Stepwise changes to a nanobody designed against a bacterial DUF1801 domain-containing protein

Target, the DUF1801 domain-containing protein: MELTEYLANIPKSRKSRFESIRKRIKILYLKAKESMRYKMPTYEFAEGWVALANQKSYISLYTCSFAHIAEFKDKHGTIKTGRGCINFRDRDEIPLTDLDSVIQSAMEFRH

Starting nanobody (VHH), numbered sequentially along the chain: QVQLQESGGGLVQAGGSLRLSCTASGRTSRYPWMGWFRQAPGKDREFVAAINRIDGITDNAGSVKGRFTISRDNAKNTVYLQMNSLKPEDTAVYYCAAAPAMDENWNLLIDYWGQGTQVTVSS

Folding the sequences together gives this model.
Amino acid sequence: MELTEYLANIPKSRKSRFESIRKRIKILYLKAKESMRYKMPTYEFAEGWVALANQKSYISLYTCSFAHIAEFKDKHGTIKTGRGCINFRDRDEIPLTDLDSVIQSAMEFRH
Amino acid sequence: QVQLQESGGGLVQAGGSLRLSCTASGRTSRYPWMGWFRQAPGKDREFVAAINRIDGITDNAGSVKGRFTISRDNAKNTVYLQMNSLKPEDTAVYYCAAAPAMDENWNLLIDYWGQGTQVTVSS
């Protein structure tokens, strides 16, 4: 699935929420490469990356490790997380400014 | 492209131990999650264990918890699965896998698989 088609298929009820996160990524990293590298919208800056997915039950922001999301999880304990991803249920308020540090940590990471 | 090469499989008696190795080569920097899945004859492939090579966080399937330990050697781009107290039900082909991220379902994010190594546990 190509990026344009993926974005067009996001449900209307989620489009604003998805785009608000996508906009934060692009504002912070204007030159990031946007692609479908991991079968979801992926944003790469040098060796660092984040990915943003529309899942069945939530919007997911993926990073490569828990270290990038640990502070966010500590501050926002009621928002569900995986082992390196943040899963925003439709009822969750998205604390967009607190995502900036997550995005920066992941995008600036050097392997 | 990432290539995964497993080794260490074989035949062992119940109660014994084996150590599997999986060495990654190619553009590995964006694939920090490595792990093991297994497939017994006539069954679906199932998750065994995974480790994030960046922070060392691990996860194990409940059926192997306490018996199998996953570890890493980042200098060699290698992960190990130490399998202790082996049982006949552990008999399977063991596959190494690499992913950029792992969700709670261990699905859909795996981009690379190894060719598999046979582990056979005799009673």

All structures and outcomes described here were computed, and none was measured experimentally.

Step 1. Changing Asp55 to Glu in CDR2 was predicted to diminish binding. Asp55 had hydrogen-bonded to the backbone of target Phe66, whereas the variant could not be placed reliably on the target. Glutamate keeps the charge but is one methylene longer, suggesting that reach mattered here.

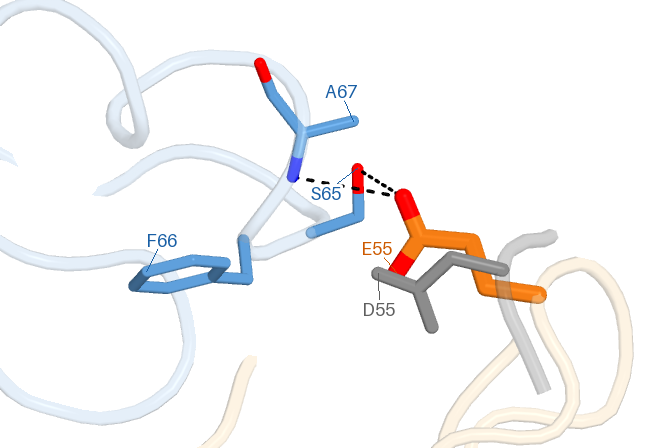
Asp55 to Glu near target Ser65, Phe66 and Ala67, with the old side chain gray, the new one orange and target residues blue. Here and below, any dashes link polar atoms that lie close in one sampled model; some don't hold up in repeat predictions, and the text doesn't count them.

Step 2. The predicted effect of Pro100 to Val in CDR3 was negative. The proline had rested against target Tyr38 and Trp49, and with valine the binding mode became uncertain. Valine is similarly small and nonpolar but lacks the backbone-restraining ring, which may have shaped the loop.

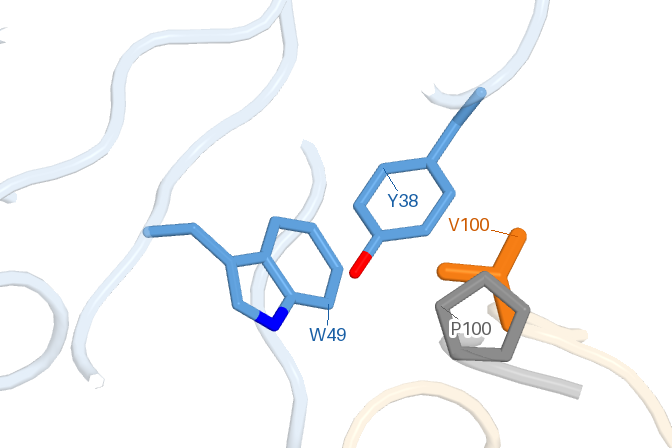
Pro100 to Val, with target Tyr38 and Trp49.

Step 3. Asp59 to Pro, in CDR2, also had a negative predicted effect. Asp59 had lain against target Arg83 in a salt bridge, and no dependable complex emerged without it. Proline removes both the charge and the backbone amide hydrogen, and either loss could have contributed.

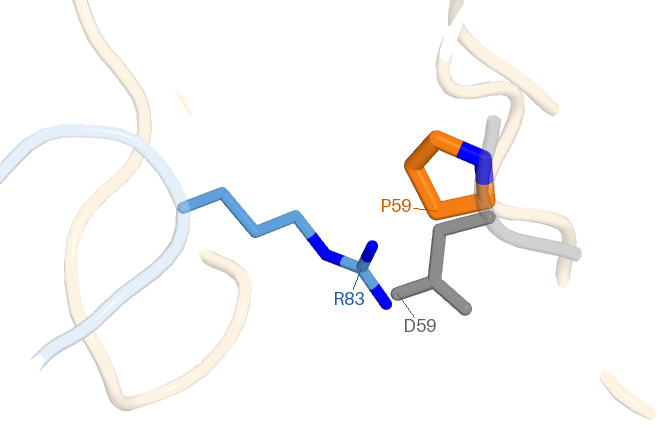
Asp59 to Pro, with target Arg83.

Step 4. Asn52 to Asp, in CDR2, left predicted binding about the same, and the parent sequence was kept. Asparagine had hydrogen-bonded to the backbone of target Cys64, while aspartate only grazed target Ser65 and Phe66. Binder Ile54 lost contact with Cys64, and binder Ala101 shifted from target Tyr62 to Trp49. The hydrogen bond appeared dispensable.

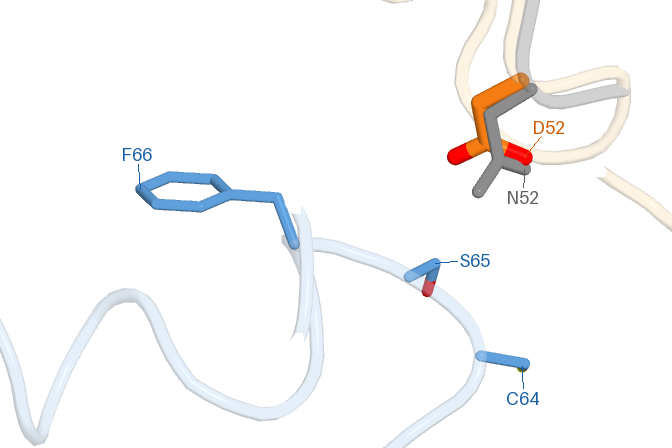
Asn52 to Asp, with target Cys64, Ser65 and Phe66.

Step 5. Ala101 to Phe, in CDR3, was predicted to boost binding, and this variant became the parent sequence. Alanine had touched only target Tyr62, but phenylalanine also reached Tyr38, Met40 and Trp49. The larger side chain probably filled a hydrophobic, largely aromatic patch that a methyl group had left mostly uncovered.

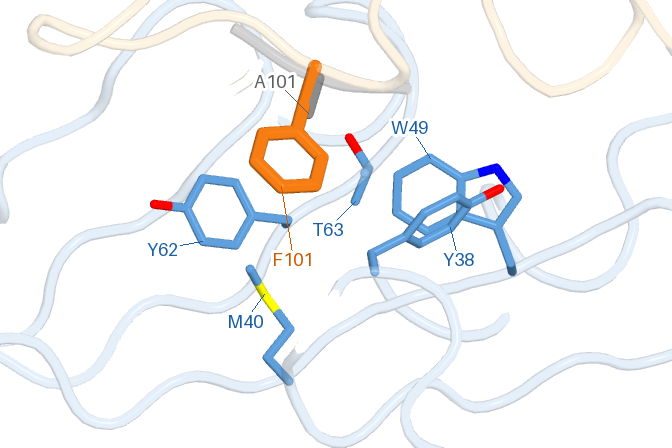
Ala101 to Phe, with target Tyr38, Met40, Trp49 and Tyr62.

Step 6. For Pro100 to Tyr, the predicted effect was strongly negative. Proline's contacts with target Tyr38 and Trp49 gave way to an ill-defined complex. Although aromatic bulk had suited the neighboring position, here it may have crowded the interface while also removing proline's restraint on CDR3.

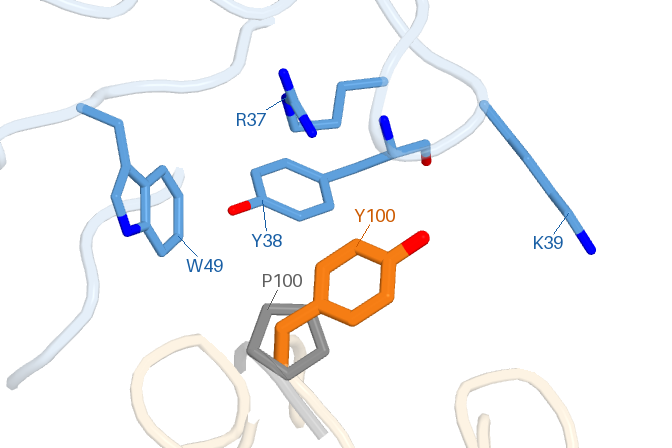
Pro100 to Tyr, with target Arg37, Tyr38 and Trp49.

Step 7. Trp33 to Gln, in CDR1, had an essentially neutral predicted effect and was not adopted. The indole had lain against target Arg83, whereas glutamine made no persistent target contact. Aromatic rings often pair well with arginine, but this pairing seemed to contribute little.

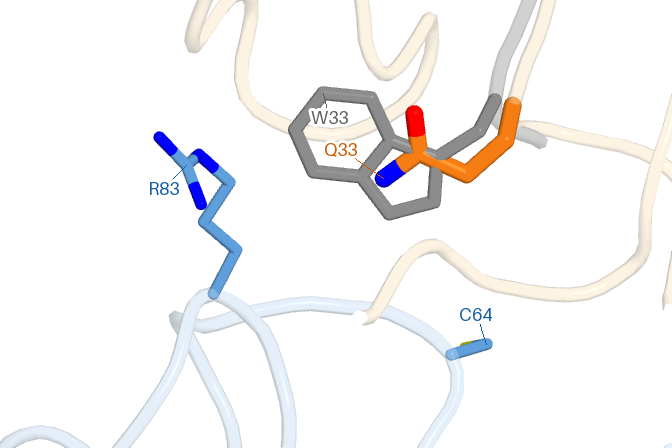
Trp33 to Gln, with target Cys64 and Arg83.

Step 8. Replacing Asp55 with Phe was predicted to diminish binding. Phenylalanine cannot reproduce aspartate's hydrogen bond to the backbone of target Phe66, and the model found no convincing arrangement for the variant. Together with step 1, this suggested a need for a short hydrogen-bond acceptor.

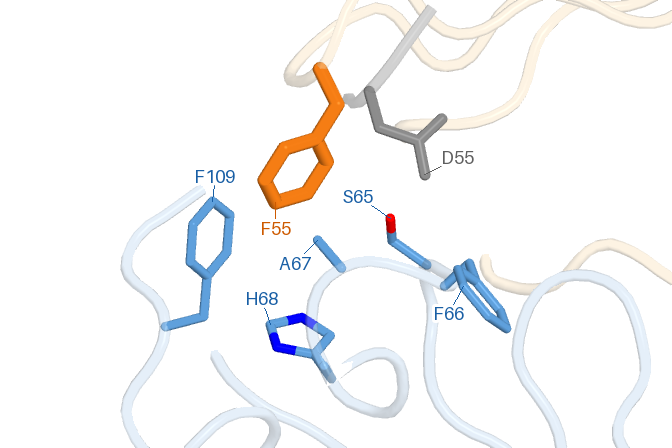
Asp55 to Phe, with target Ser65, Phe66 and Ala67.

Step 9. Arg30 to Asp, in CDR1, scarcely altered predicted binding and was set aside. Arginine had formed a salt bridge with target Glu44 and touched Trp49, but sat near the like-charged target Arg37. Aspartate paired with Arg37 instead, so relief of repulsion and a new salt bridge may have offset the lost contacts.

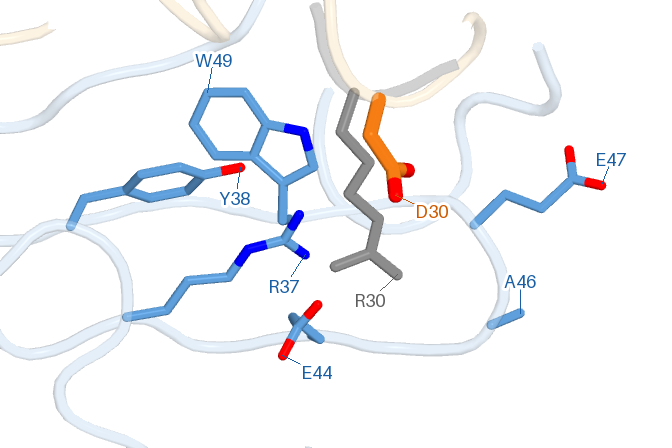
Arg30 to Asp, with target Arg37, Glu44 and Trp49.

Step 10. Pro32 to Arg, in CDR1, was predicted to diminish binding sharply. Proline had nestled against target Cys64, and the arginine variant had no well-defined position on the target. A long, charged side chain was probably a poor fit for this close nonpolar contact, and the loop may also have lost rigidity.

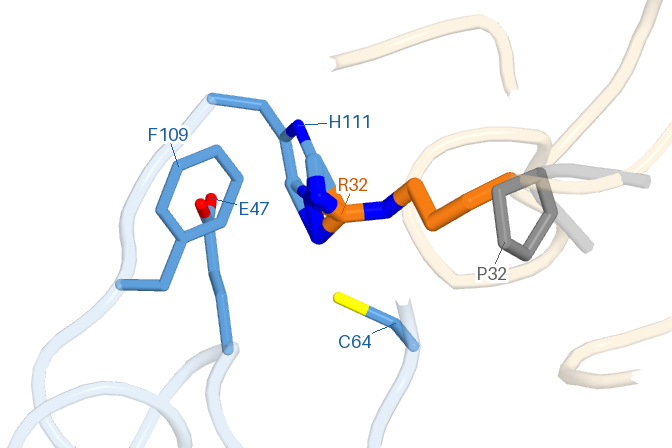
Pro32 to Arg, with target Cys64, Phe109 and His111.

Step 11. The predicted effect of Phe101 to Met was positive, and methionine was carried into the parent sequence. Both side chains contacted target Tyr38, Met40, Trp49 and Tyr62, so the contacts alone did not explain the gain. Flexible methionine may have settled among the aromatic rings more easily than rigid phenylalanine.

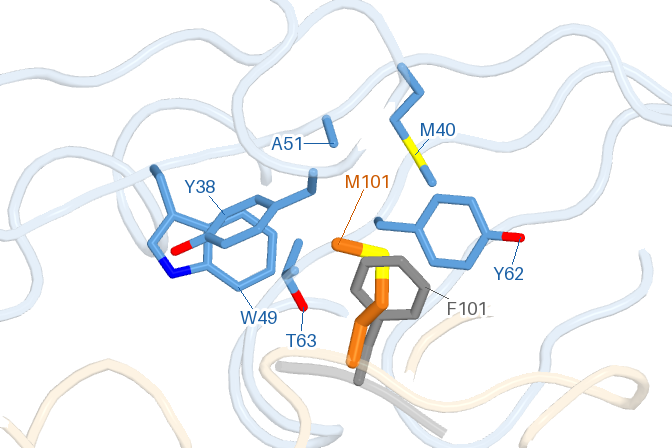
Phe101 to Met, with target Tyr38, Met40, Trp49 and Tyr62.

Step 12. With Asp103 to Trp, in CDR3, predicted binding was largely unchanged, and aspartate was retained. Aspartate had only brushed target Tyr62, whereas tryptophan lay against both Tyr62 and Met40. Additional hydrophobic contact at this position thus brought no evident benefit.

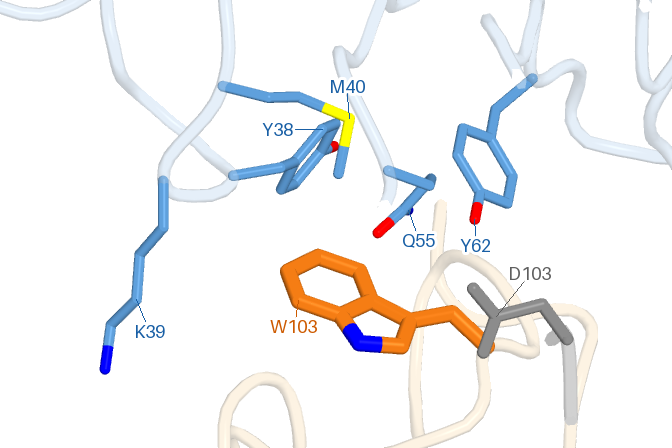
Asp103 to Trp, with target Met40 and Tyr62.

Step 13. Ile110 to Val, in CDR3, was predicted to boost binding substantially, and the variant became the parent sequence. Neither residue made steady contact with the target, and binder Met101 even lost its contact with target Met40. The contacts therefore offered no explanation, although the smaller side chain may have altered how CDR3 sat against the rest of the nanobody.

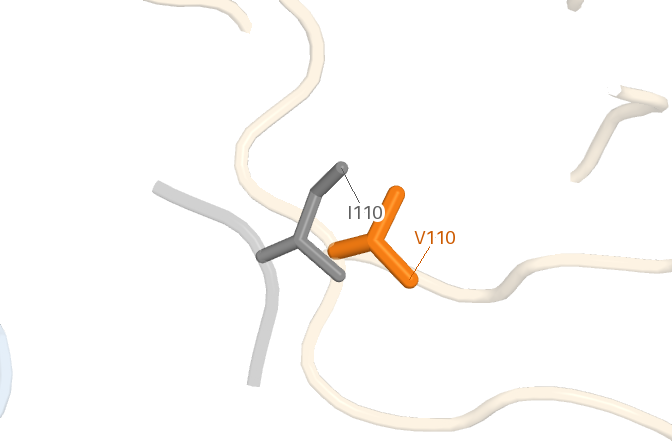
Ile110 to Val, with no target residue close enough to be drawn.

Step 14. Asp59 to Arg had a strongly negative predicted effect. In this parent sequence, aspartate made only glancing contact with target Arg83, and the change placed another positive charge beside that residue. Binder Met102 lost contact with Arg83, while binder Met101 regained target Met40. Repulsion was a likely cause, and it could explain a larger penalty than uncharged proline had incurred.

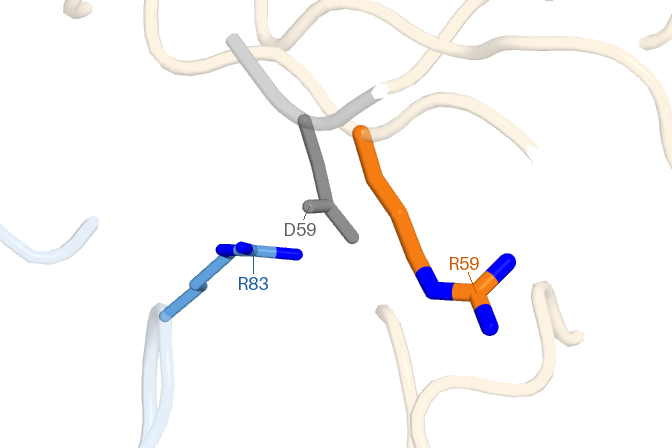
Asp59 to Arg, with target Arg83.

Step 15. Arg30 to Glu was predicted to diminish binding. Arginine had lain against target Arg37 despite their like charges, formed a salt bridge with Glu44 and hydrogen-bonded to the backbone of Ala46. Glutamate traded these for a salt bridge with Arg37. Aspartate had made a similar trade without penalty in step 9, so the difference may reflect side-chain length or the Ala46 hydrogen bond, which that earlier parent sequence lacked.

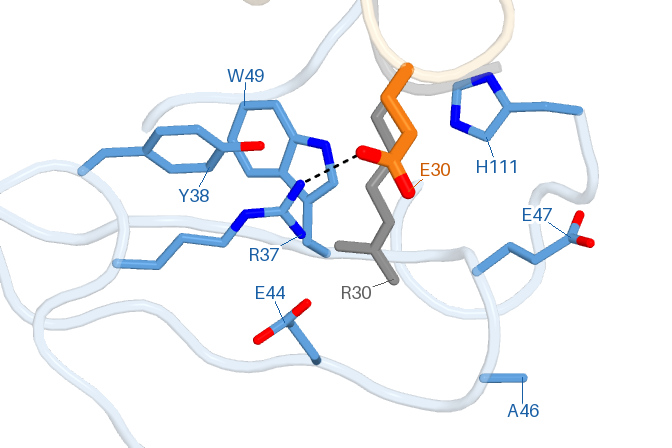
Arg30 to Glu, with target Arg37, Glu44 and Ala46.

Step 16. For Met101 to Pro, the predicted effect was large and negative. Proline still touched target Tyr38, Trp49 and Tyr62, but contacts shifted elsewhere. Binder Ile57 lost target Phe66 and Arg83, binder Asp55 touched target Ser65 without its former hydrogen bond, and binder Arg30 gained a backbone hydrogen bond with target Tyr38. Consecutive prolines may have distorted CDR3 and displaced the other loops.

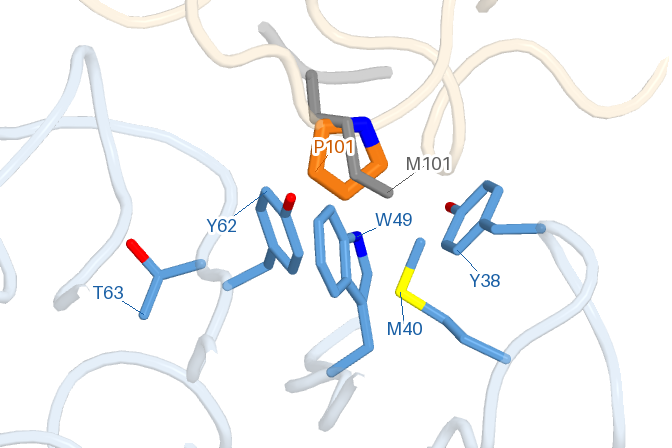
Met101 to Pro, with target Tyr38, Trp49 and Tyr62.

Step 17. Pro100 to Asp was predicted to diminish binding markedly. Aspartate preserved proline's contact with target Tyr38, adding a hydrogen bond to it and a salt bridge with target Arg37. Binder Asp59 and Met101 gained contacts with target Arg83 and Met40, respectively, while binder Ile54 lost target Cys64. These mostly favorable contacts did not account for the outcome. As with valine and tyrosine, loss of proline's backbone restraint was a plausible cause.

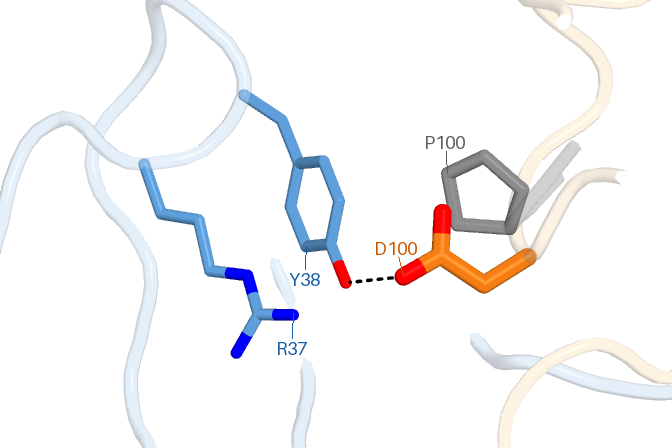
Pro100 to Asp, with target Arg37 and Tyr38.

The best design was the parent sequence from step 13, carrying Ala101 to Met and Ile110 to Val. Its interface was modelled with confidence, and its predicted binding was far better than at the start.

Final nanobody: QVQLQESGGGLVQAGGSLRLSCTASGRTSRYPWMGWFRQAPGKDREFVAAINRIDGITDNAGSVKGRFTISRDNAKNTVYLQMNSLKPEDTAVYYCAAAPMMDENWNLLVDYWGQGTQVTVSS

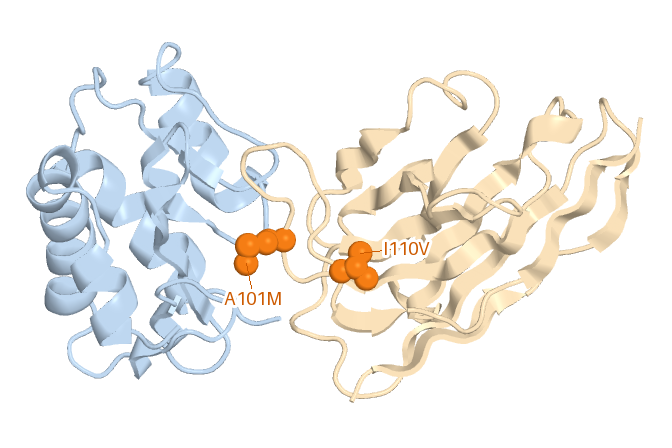
The final complex, with the target pale blue, the binder pale orange and side chains that differ from the start shown as orange spheres.

Overall, the predictions favored a sizeable hydrophobic side chain at binder position 101, preferably methionine, against target Tyr38, Trp49 and Tyr62. They also favored prolines at binder positions 100 and 32, against target Tyr38 and Cys64, and valine over isoleucine at position 110, away from the target. Binder position 55 was best served by a short acceptor, aspartate, for target Ser65 and the Phe66 backbone. Aspartate was also preferred at position 59, near target Arg83, and arginine at position 30 was never bettered.

The final interface also included binder Ser29 on target His111, Ile54 on Cys64, Ser65 and Phe109, Ile57 on Phe66, Glu104 on Gln55, Tyr58 and Tyr62, and Met102 and Trp106 on Arg83, although none of these binder residues was varied. Positions 33, 52 and 103 each tolerated the change tried. The predictions argued against replacing either proline, enlarging Asp55, introducing proline at 59 or 101 or glutamate at 30, and placing a positive charge at 59 beside target Arg83.